# Designing a minibinder against the acetolactate synthase 2 small subunit

A lone histidine stands out on the target surface considered here, lying on a β-strand beside two methionines, with helices and loops close by. The target is the small subunit of acetolactate synthase 2 from Pseudomonadota, and the binder is a 91-residue miniprotein.

Target sequence: MENYQLIIKAYDRSGALERILRVIRHRGGYIQSMNMHAEQNKELLVKFDLINSKAKSQITTQLLKLADIIAID

Starting binder: MLLFLEEEDGEIIFKFEMSSDNGSKIIAYLFKYDGDYYLYIIYKKNDELLHEKITKFKDLKSDGSKISIKFDSIFYKYFELIYKELLKKLN

Predicted starting complex, target first:
């Protein structure tokens, strides 16, 4: 179990944040805090502080499969 | 309300923060104090406090729509999703 940050840049499309949250939850991520910034260019910048979670690489690999993701970290 | 977090051993379980380019900011804490769970919500615009509410979390079960805080529409969308995730963690 690991504690780490994920910094995610994504397109702000219908359902994008919901898909991100679902992946994190299903892949064993436990979110302690979340900081979001919604930009007018229809992009989201989201920082997650994860605790007692599966390895960062495991969760990152699954997140990158979402078409919404621009960059992680 | 902040005195509960500073003076007492209130355990912060989850923190949510969102801001936008128009200067709006919402901060929400889920914390445990004296055996109960609380949701503390702060809404600011251009660093000015516009709304502050603390609610015992068990009472939030009655209806998420009872959180009547005037947000920008973008905050309402995301806050509802986060609120549903918080309910799953506690039930």

Every structure and effect described here was computed, and none was confirmed by experiment. Each candidate was made by mutating the best design up to that point, called the parent, and was compared with it. Mutations always refer to the binder.

## 1. I13V+K77F

In this binder, I13V+K77F reduced predicted binding, so the starting design remained the parent. The mutations shortened a side chain on the binder's first strand and replaced a charge on its helix with an aromatic ring. Neither parent nor candidate had a reliable placement on the target, leaving no contacts to explain the decline.

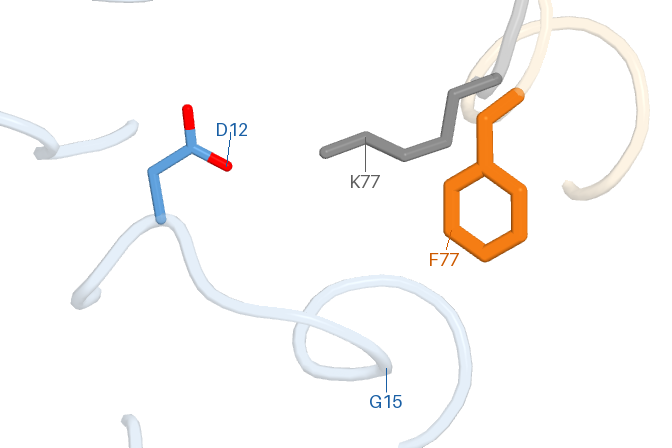
K77F near target Asp12 and Gly15, with the old side chain in gray, the new one in orange and target residues in blue, as in all close-ups. Only one of the repeated predictions is pictured each time, with dashes for its possible hydrogen bonds; the text follows the consensus of the predictions, so the two can differ.

## 2. F16T+E17N

Computed against the parent, F16T+E17N came out about flat for binding and was not kept. Two neighboring strand residues became smaller, neutral and polar. With the binder still lacking a dependable pose, the tie said little about what either position needed.

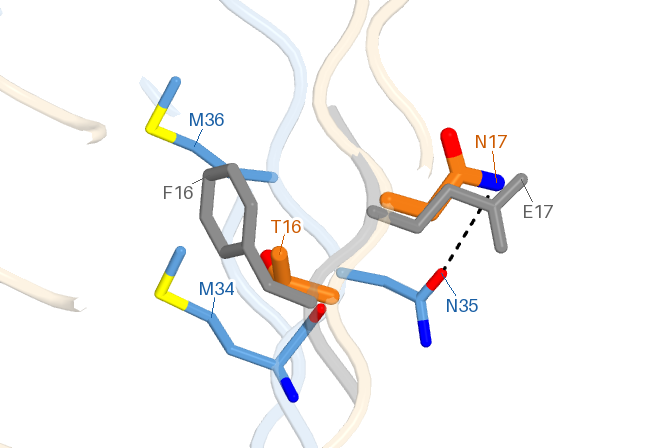
F16T and E17N beside target Met34, Asn35 and Met36.

## 3. K15A+D21Q

With K15A+D21Q, predicted affinity was lowered relative to the parent, which stayed in place. The candidate lost a positive charge on the first strand and a negative one in the following loop. Again, no trustworthy complex emerged to show which loss mattered.

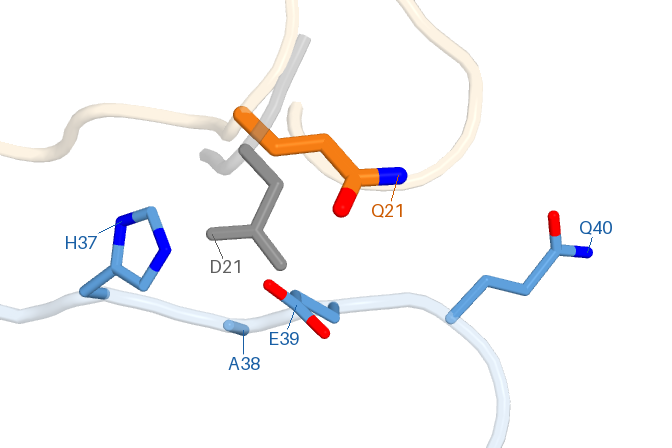
D21Q near target His37, Ala38, Glu39 and Gln40.

## 4. F14T

With F14T in place, the binder was predicted to outbind the parent, and it became the new parent. It now had a defined pose, its first strand running alongside the target's strand. Thr14 itself only grazed target Ile31 and Gln32, so its own contacts hardly accounted for the gain. Threonine is β-branched and favors strands, and it may have allowed a backbone pairing that the bulky phenylalanine hindered.

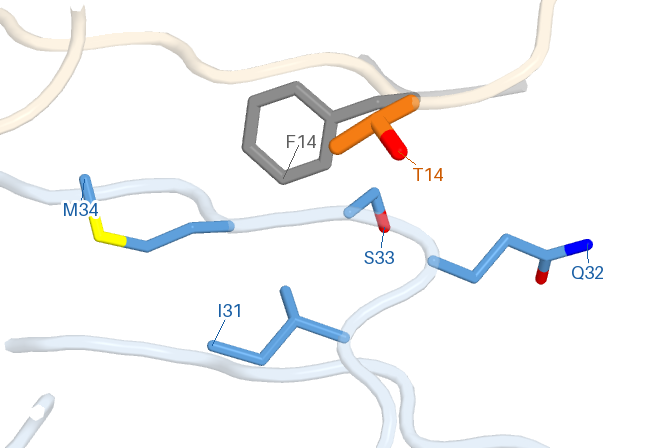
F14T beside target Ile31, Gln32, Ser33 and Met34.

## 5. T14N+D21R

Introducing T14N+D21R gave a steep decline in predicted binding, and the candidate was dropped. The defined pose vanished. In the parent, binder Asp21 had hydrogen-bonded to target His37 and the backbone of Gln40, paired its backbone with Ala38, and rested against Glu39 and Gln40. A long, positive arginine would struggle to reproduce that compact arrangement. However, asparagine also suits strands less well than threonine, so either mutation could have been responsible.

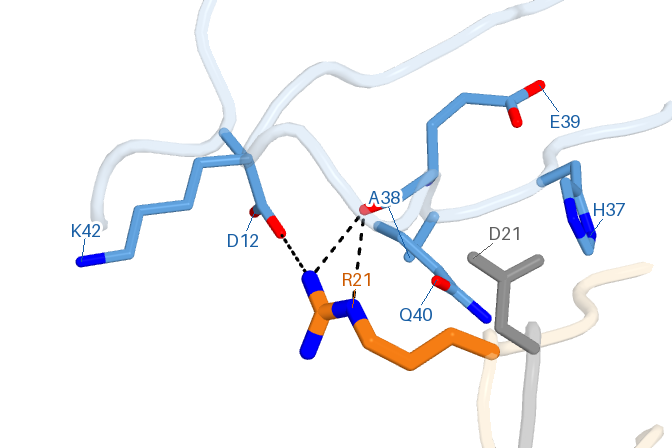
D21R among target His37, Ala38, Glu39 and Gln40.

## 6. S19Y+Y78E

In this binder, S19Y+Y78E sharply reduced predicted binding and was discarded. Binder Ser19 had formed backbone hydrogen bonds with target Met36 and Ala38, plus a hydrogen bond to His37. On the helix, binder Tyr78 had hydrogen-bonded to target Asp12 and leaned on Leu17 and Met36. The candidate had no reliable pose. Plausibly, a ring at position 19 crowded the paired strands, while glutamate at 78 removed a nonpolar surface and brought negative charge toward the target's aspartate.

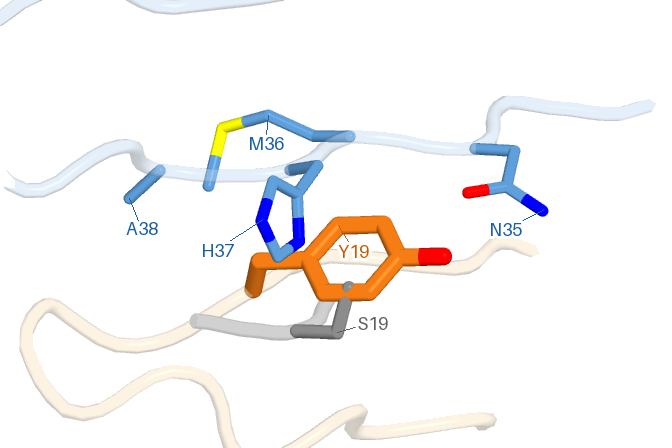
S19Y laid onto the parent's pose, beside target Asn35, Met36, His37 and Ala38.

## 7. L81Y+K89F

The computed outcome of L81Y+K89F was roughly flat for binding, and the parent was retained. Binder Leu81 had touched Leu17, Glu18 and Leu21 on the target's helix, whereas tyrosine reached only Glu18. Binder Lys89 had hydrogen-bonded to the backbone of target Ile31, and phenylalanine made no lasting contact. These contacts were apparently dispensable in this parent, or their loss was offset in some unseen way.

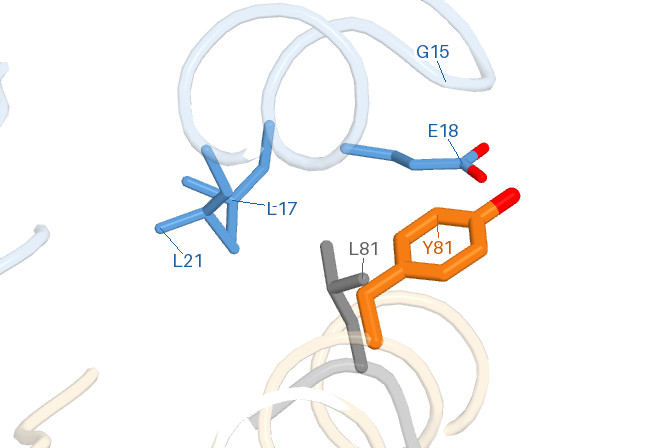
L81Y near target Leu17, Glu18 and Leu21.

## 8. M1N+S20A

With M1N+S20A, predicted affinity was raised, and both mutations were carried forward. Binder residue 1 stayed clear of the target, and residue 20 only brushed target His37 and Ala38, as serine or alanine. Elsewhere, binder Ile82 gained contact with target Met34, while binder Leu81 lost target Leu21. Removing a hydroxyl may have helped the strand sit against its partner, but the contacts gave no clear reason and the mutations were not tested separately.

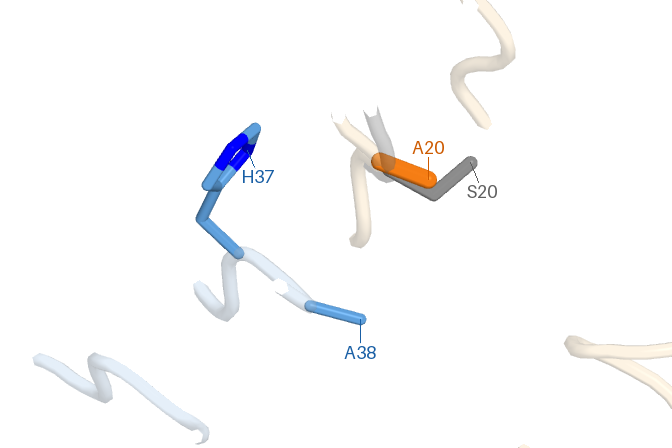
S20A beside target His37 and Ala38.

## 9. F16M+G64D

With F16M+G64D in place, the binder was predicted to underperform the parent, so neither mutation was kept. Binder Phe16 had rested on target Met34, and the methionine touched both Met34 and Ile31. Reaching more residues therefore did not guarantee a better design. A rigid ring may have suited this patch better than a flexible chain. Alternatively, replacing Gly64 may have strained a binder loop, although that position made no steady target contact.

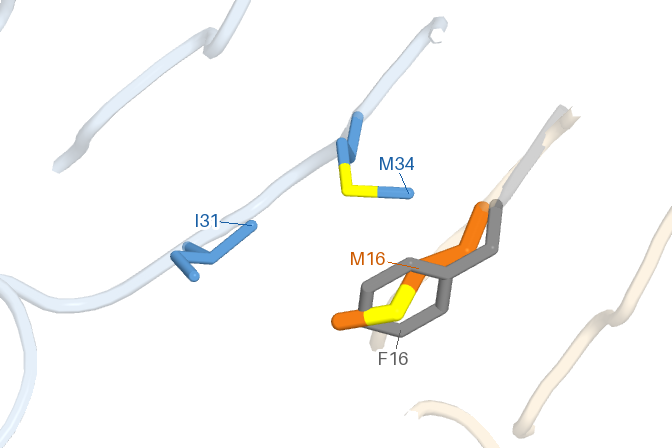
F16M against target Ile31 and Met34.

## 10. E17R+Y78A

Introducing E17R+Y78A gave a decline in predicted binding, and the parent stood. Binder Arg17 did what the glutamate had done, pairing its backbone with target Met34 and Met36 and touching Asn35. Ala78, however, lost all of the tyrosine's contacts with target Asp12, Leu17 and Met36.

The pose shifted. Binder Met18 and Phe75 found new packing, and Asp72 took over from Glu85 as the salt-bridge partner of target Arg25, while binder Leu81 and Ile82 lost contacts. Removing the tyrosine seemed the likelier cause, though the charge reversal could have contributed.

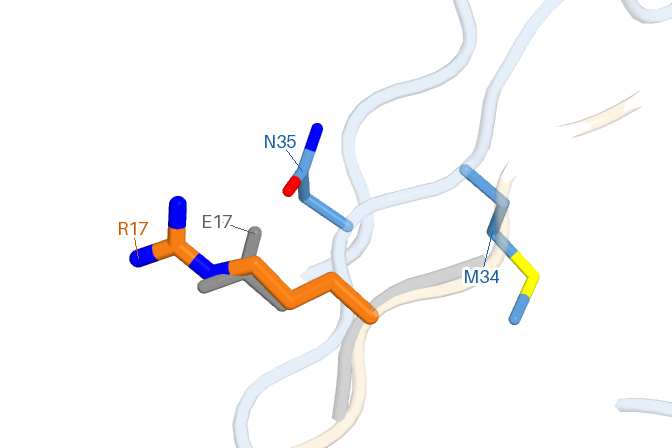
E17R beside target Met34 and Asn35.

## 11. S19V+A20V

In this binder, S19V+A20V greatly reduced predicted binding and was set aside. No dependable pose remained. Valine favors strands, but it lacks the hydroxyl that binder Ser19 could offer target His37, and it also added bulk at position 20, next to target His37 and Ala38. Together with the earlier tyrosine at 19, this suggested that the stretch had little room for larger side chains.

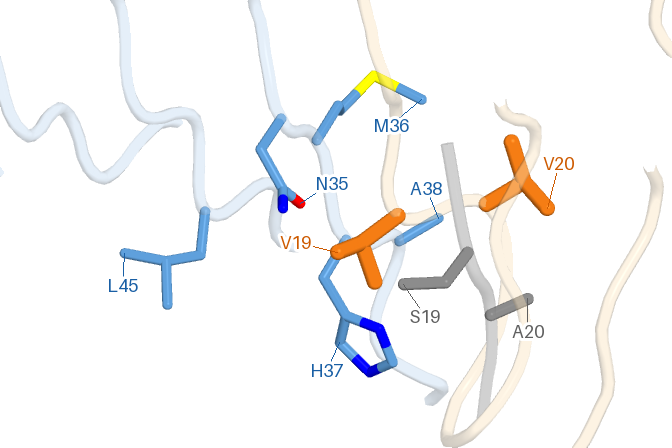
S19V and A20V laid onto the parent's pose, near target Asn35, Met36, His37 and Ala38.

## 12. E17S+M18Y

Computed against the parent, E17S+M18Y was negative for binding and was not adopted. Binder Ser17 kept the backbone pairing with target Met34 and Met36, and hydrogen-bonded to Asn35 where glutamate had simply packed. Binder Tyr18 touched target Ala38 as well as Met36, which the methionine had already reached. These contacts did not explain the decline, though a large polar ring may have fitted awkwardly at 18.

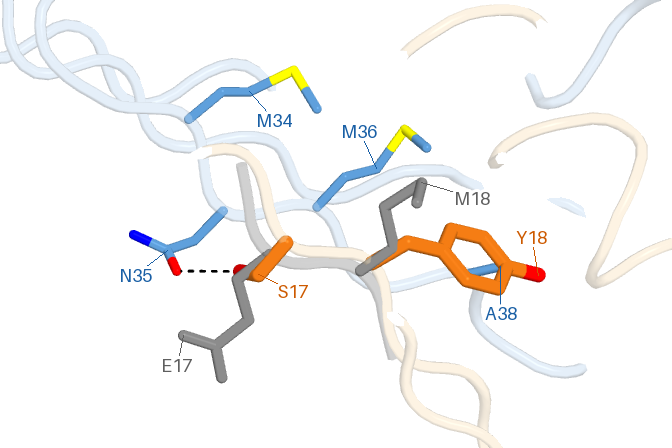
E17S and M18Y along target Met34, Asn35, Met36 and Ala38.

## 13. F16D+M18W

With F16D+M18W, predicted affinity was lowered drastically, and the parent was unchanged. The candidate could not be placed with confidence. Binder Phe16 and Met18 had covered target Met34 and Met36, respectively. Aspartate would put a charge against that greasy surface, and tryptophan might overfill the space, so either could have disrupted the pairing.

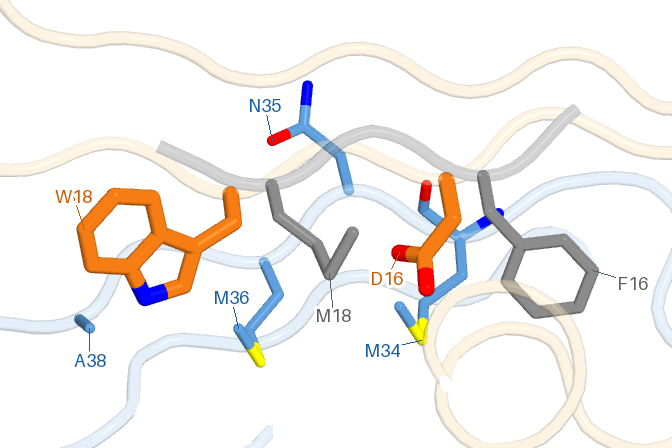
F16D and M18W laid onto the parent's pose, near target Met34, Asn35, Met36 and Ala38.

## 14. M18I+Y76L+K77Q+L81G

With M18I+Y76L+K77Q+L81G in place, the binder was predicted to outbind the parent, and all four mutations were carried forward. Binder Ile18 covered both target Met34 and Met36, where methionine had reached only Met36. Binder Leu76 met target Leu17, Glu18 and Leu21, though the tyrosine had made no steady contact. Gln77 gave up a faint touch on target Asp12, and Gly81 gave up packing on target Leu17 and Glu18.

The pose shifted too. Binder Phe16 reached target Leu21, binder Phe79 reached Met36, and binder Asp72 formed a salt bridge with Arg25. Meanwhile, binder Glu17 lost target Asn35, and binder Asp21 lost its backbone bond with Ala38 and its contact with Glu39. Better nonpolar coverage was a reasonable explanation, but no single mutation could take the credit.

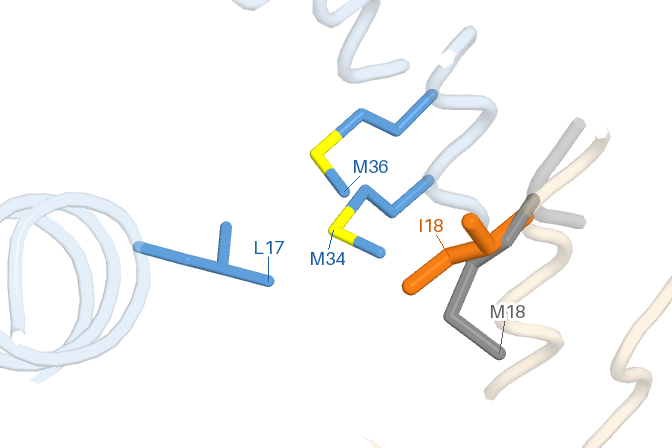
M18I near target Leu17, Met34 and Met36.

## 15. K15N+E17L+I18T+Y83H

Introducing K15N+E17L+I18T+Y83H gave a large decline in predicted binding, so the parent was kept. The pose was no longer reliable. Binder Lys15 and Glu17 had paired their backbones with target Gln32, Met34 and Met36, Ile18 had covered both methionines, and Tyr83 had hydrogen-bonded to target Asp12. Backbone bonds need no particular side chain, but asparagine may have weakened the strand, and threonine offered less nonpolar surface. The individual effects could not be separated.

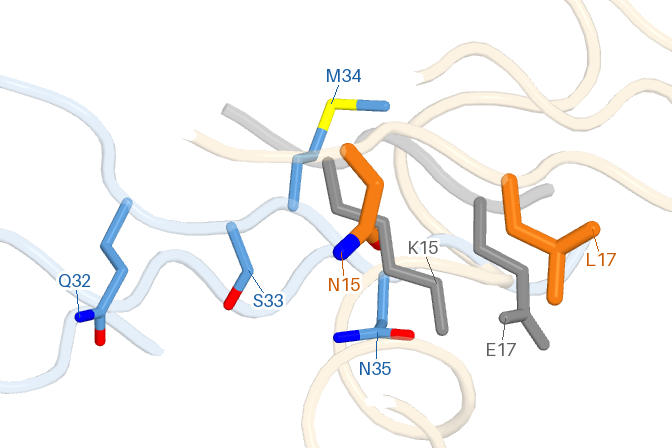
K15N and E17L laid onto the parent's pose, along target Gln32, Ser33, Met34 and Asn35.

## 16. I13S

In this binder, I13S strongly reduced predicted binding and was rejected. Both side chains only skimmed target Ile31 and Gln32, yet the pose moved. Binder Phe16 lost target Leu21, binder Leu76 lost target Leu17, and the salt bridge from binder Asp72 to Arg25 broke. Binder Glu17 regained target Asn35, and binder Asp21 regained Ala38 and Glu39. Isoleucine may have supported the binder's own fold, which would also fit the earlier decline when valine was one of two mutations.

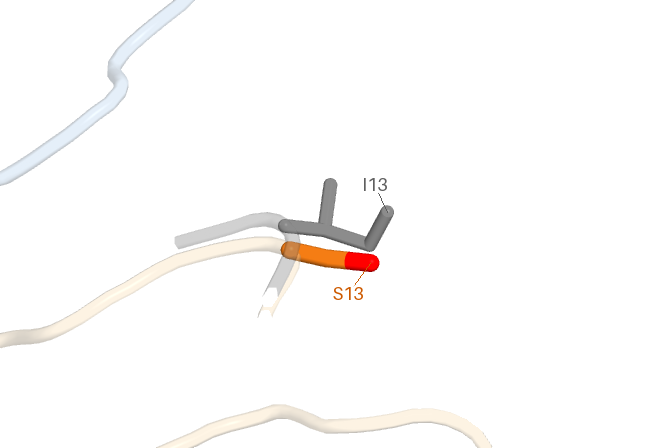
I13S, with no target residue near enough to be drawn.

## 17. H51D+S73G

Computed against the parent, H51D+S73G was positive for binding, and the candidate became the parent. Neither position, on the binder's fourth strand and in a loop, touched the target steadily before or after. In a shifted pose, binder Ser19 gained a hydrogen bond to the backbone of target Met36, and binder Asp21 recovered Ala38 and Glu39. Binder Phe16, Leu76 and Asp72 lost the same contacts as with I13S. Similar contact changes thus accompanied opposite outcomes, and the benefit was presumably indirect.

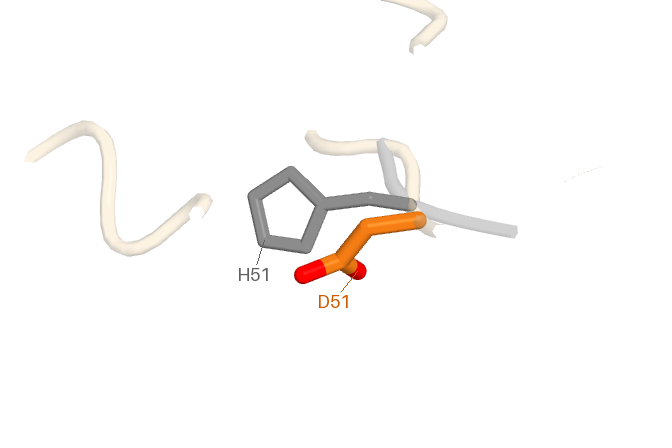
H51D, with no target residue close enough to show.

## 18. A20S+K89F

With A20S+K89F, predicted affinity was lowered substantially, and the parent stayed. Binder Ser20, like alanine, lightly touched target His37 and Ala38. Phe89 lost the lysine's packing on target Tyr30 and its hydrogen bond to the Ile31 backbone. K89F had been tolerated alongside L81Y, so either the lysine mattered more in this parent or the return to serine was costly.

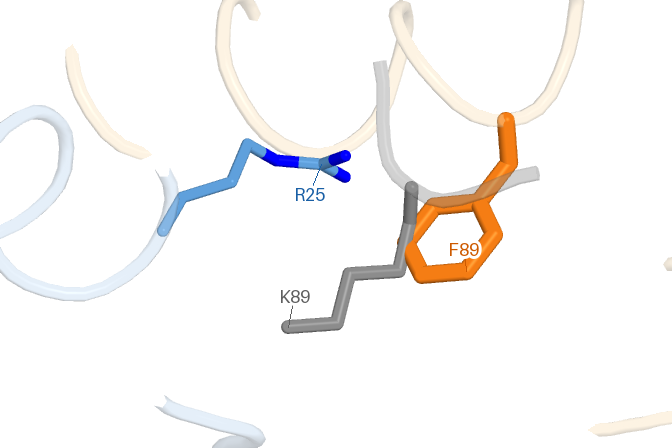
K89F near target Arg25, with the parent laid onto the candidate's pose.

## What the target wants from a binder

The best design was candidate 17, carrying M1N+F14T+M18I+S20A+H51D+S73G+Y76L+K77Q+L81G. Its predicted binding was far better than that of the start, and its interface was modelled with confidence.

Final binder: NLLFLEEEDGEIITKFEISADNGSKIIAYLFKYDGDYYLYIIYKKNDELLDEKITKFKDLKSDGSKISIKFDGIFLQYFEGIYKELLKKLN

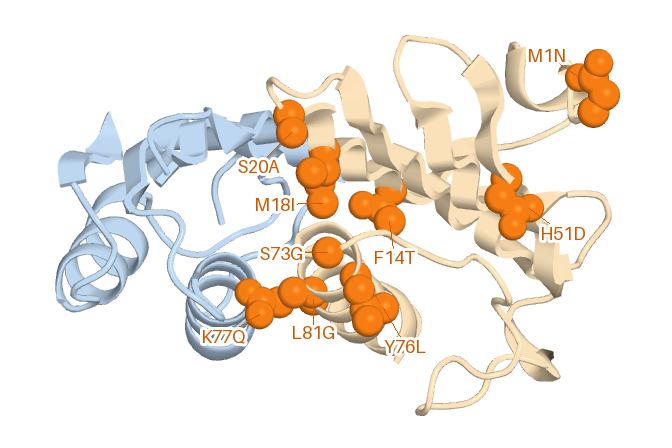
The final complex, with the target in pale blue, the binder in pale orange and side chains that differ from the start as orange spheres.

The predictions favored a binder strand paired with the target's, using the backbones of binder residues 15, 17, 19 and 21 against target Gln32, Met34, Met36 and Ala38. Threonine suited binder position 14, where it finally hydrogen-bonded to the backbone of target Ile31. Nonpolar Phe16 and Ile18 covered target Ile31, Met34 and Met36. Near target His37, the preference was for small side chains: hydrogen-bonding Ser19 and Asp21, with Ala20 between them.

The binder's helix supplied the rest, although its contacts varied with pose and most were not tested alone. Tyr78 offered a hydroxyl to target Asp12 and a ring to Leu17, Met36 and Ala38. Binder Gln77 hydrogen-bonded to target Ser14 and the Gly15 backbone. Binder Lys84 and Glu85 formed salt bridges with target Glu18 and Arg25, respectively, and binder Lys89 reached Tyr30 and Ile31. Binder Lys88 remained close to the like charge of target Arg25.

The predictions disfavored shrinking binder Ile13 to serine, despite its scant contact with the target. Mostly on the evidence of combined mutations, they also argued against charge at binder position 16, large rings at 18, added bulk at 19 to 21, and losing the tyrosine at 78.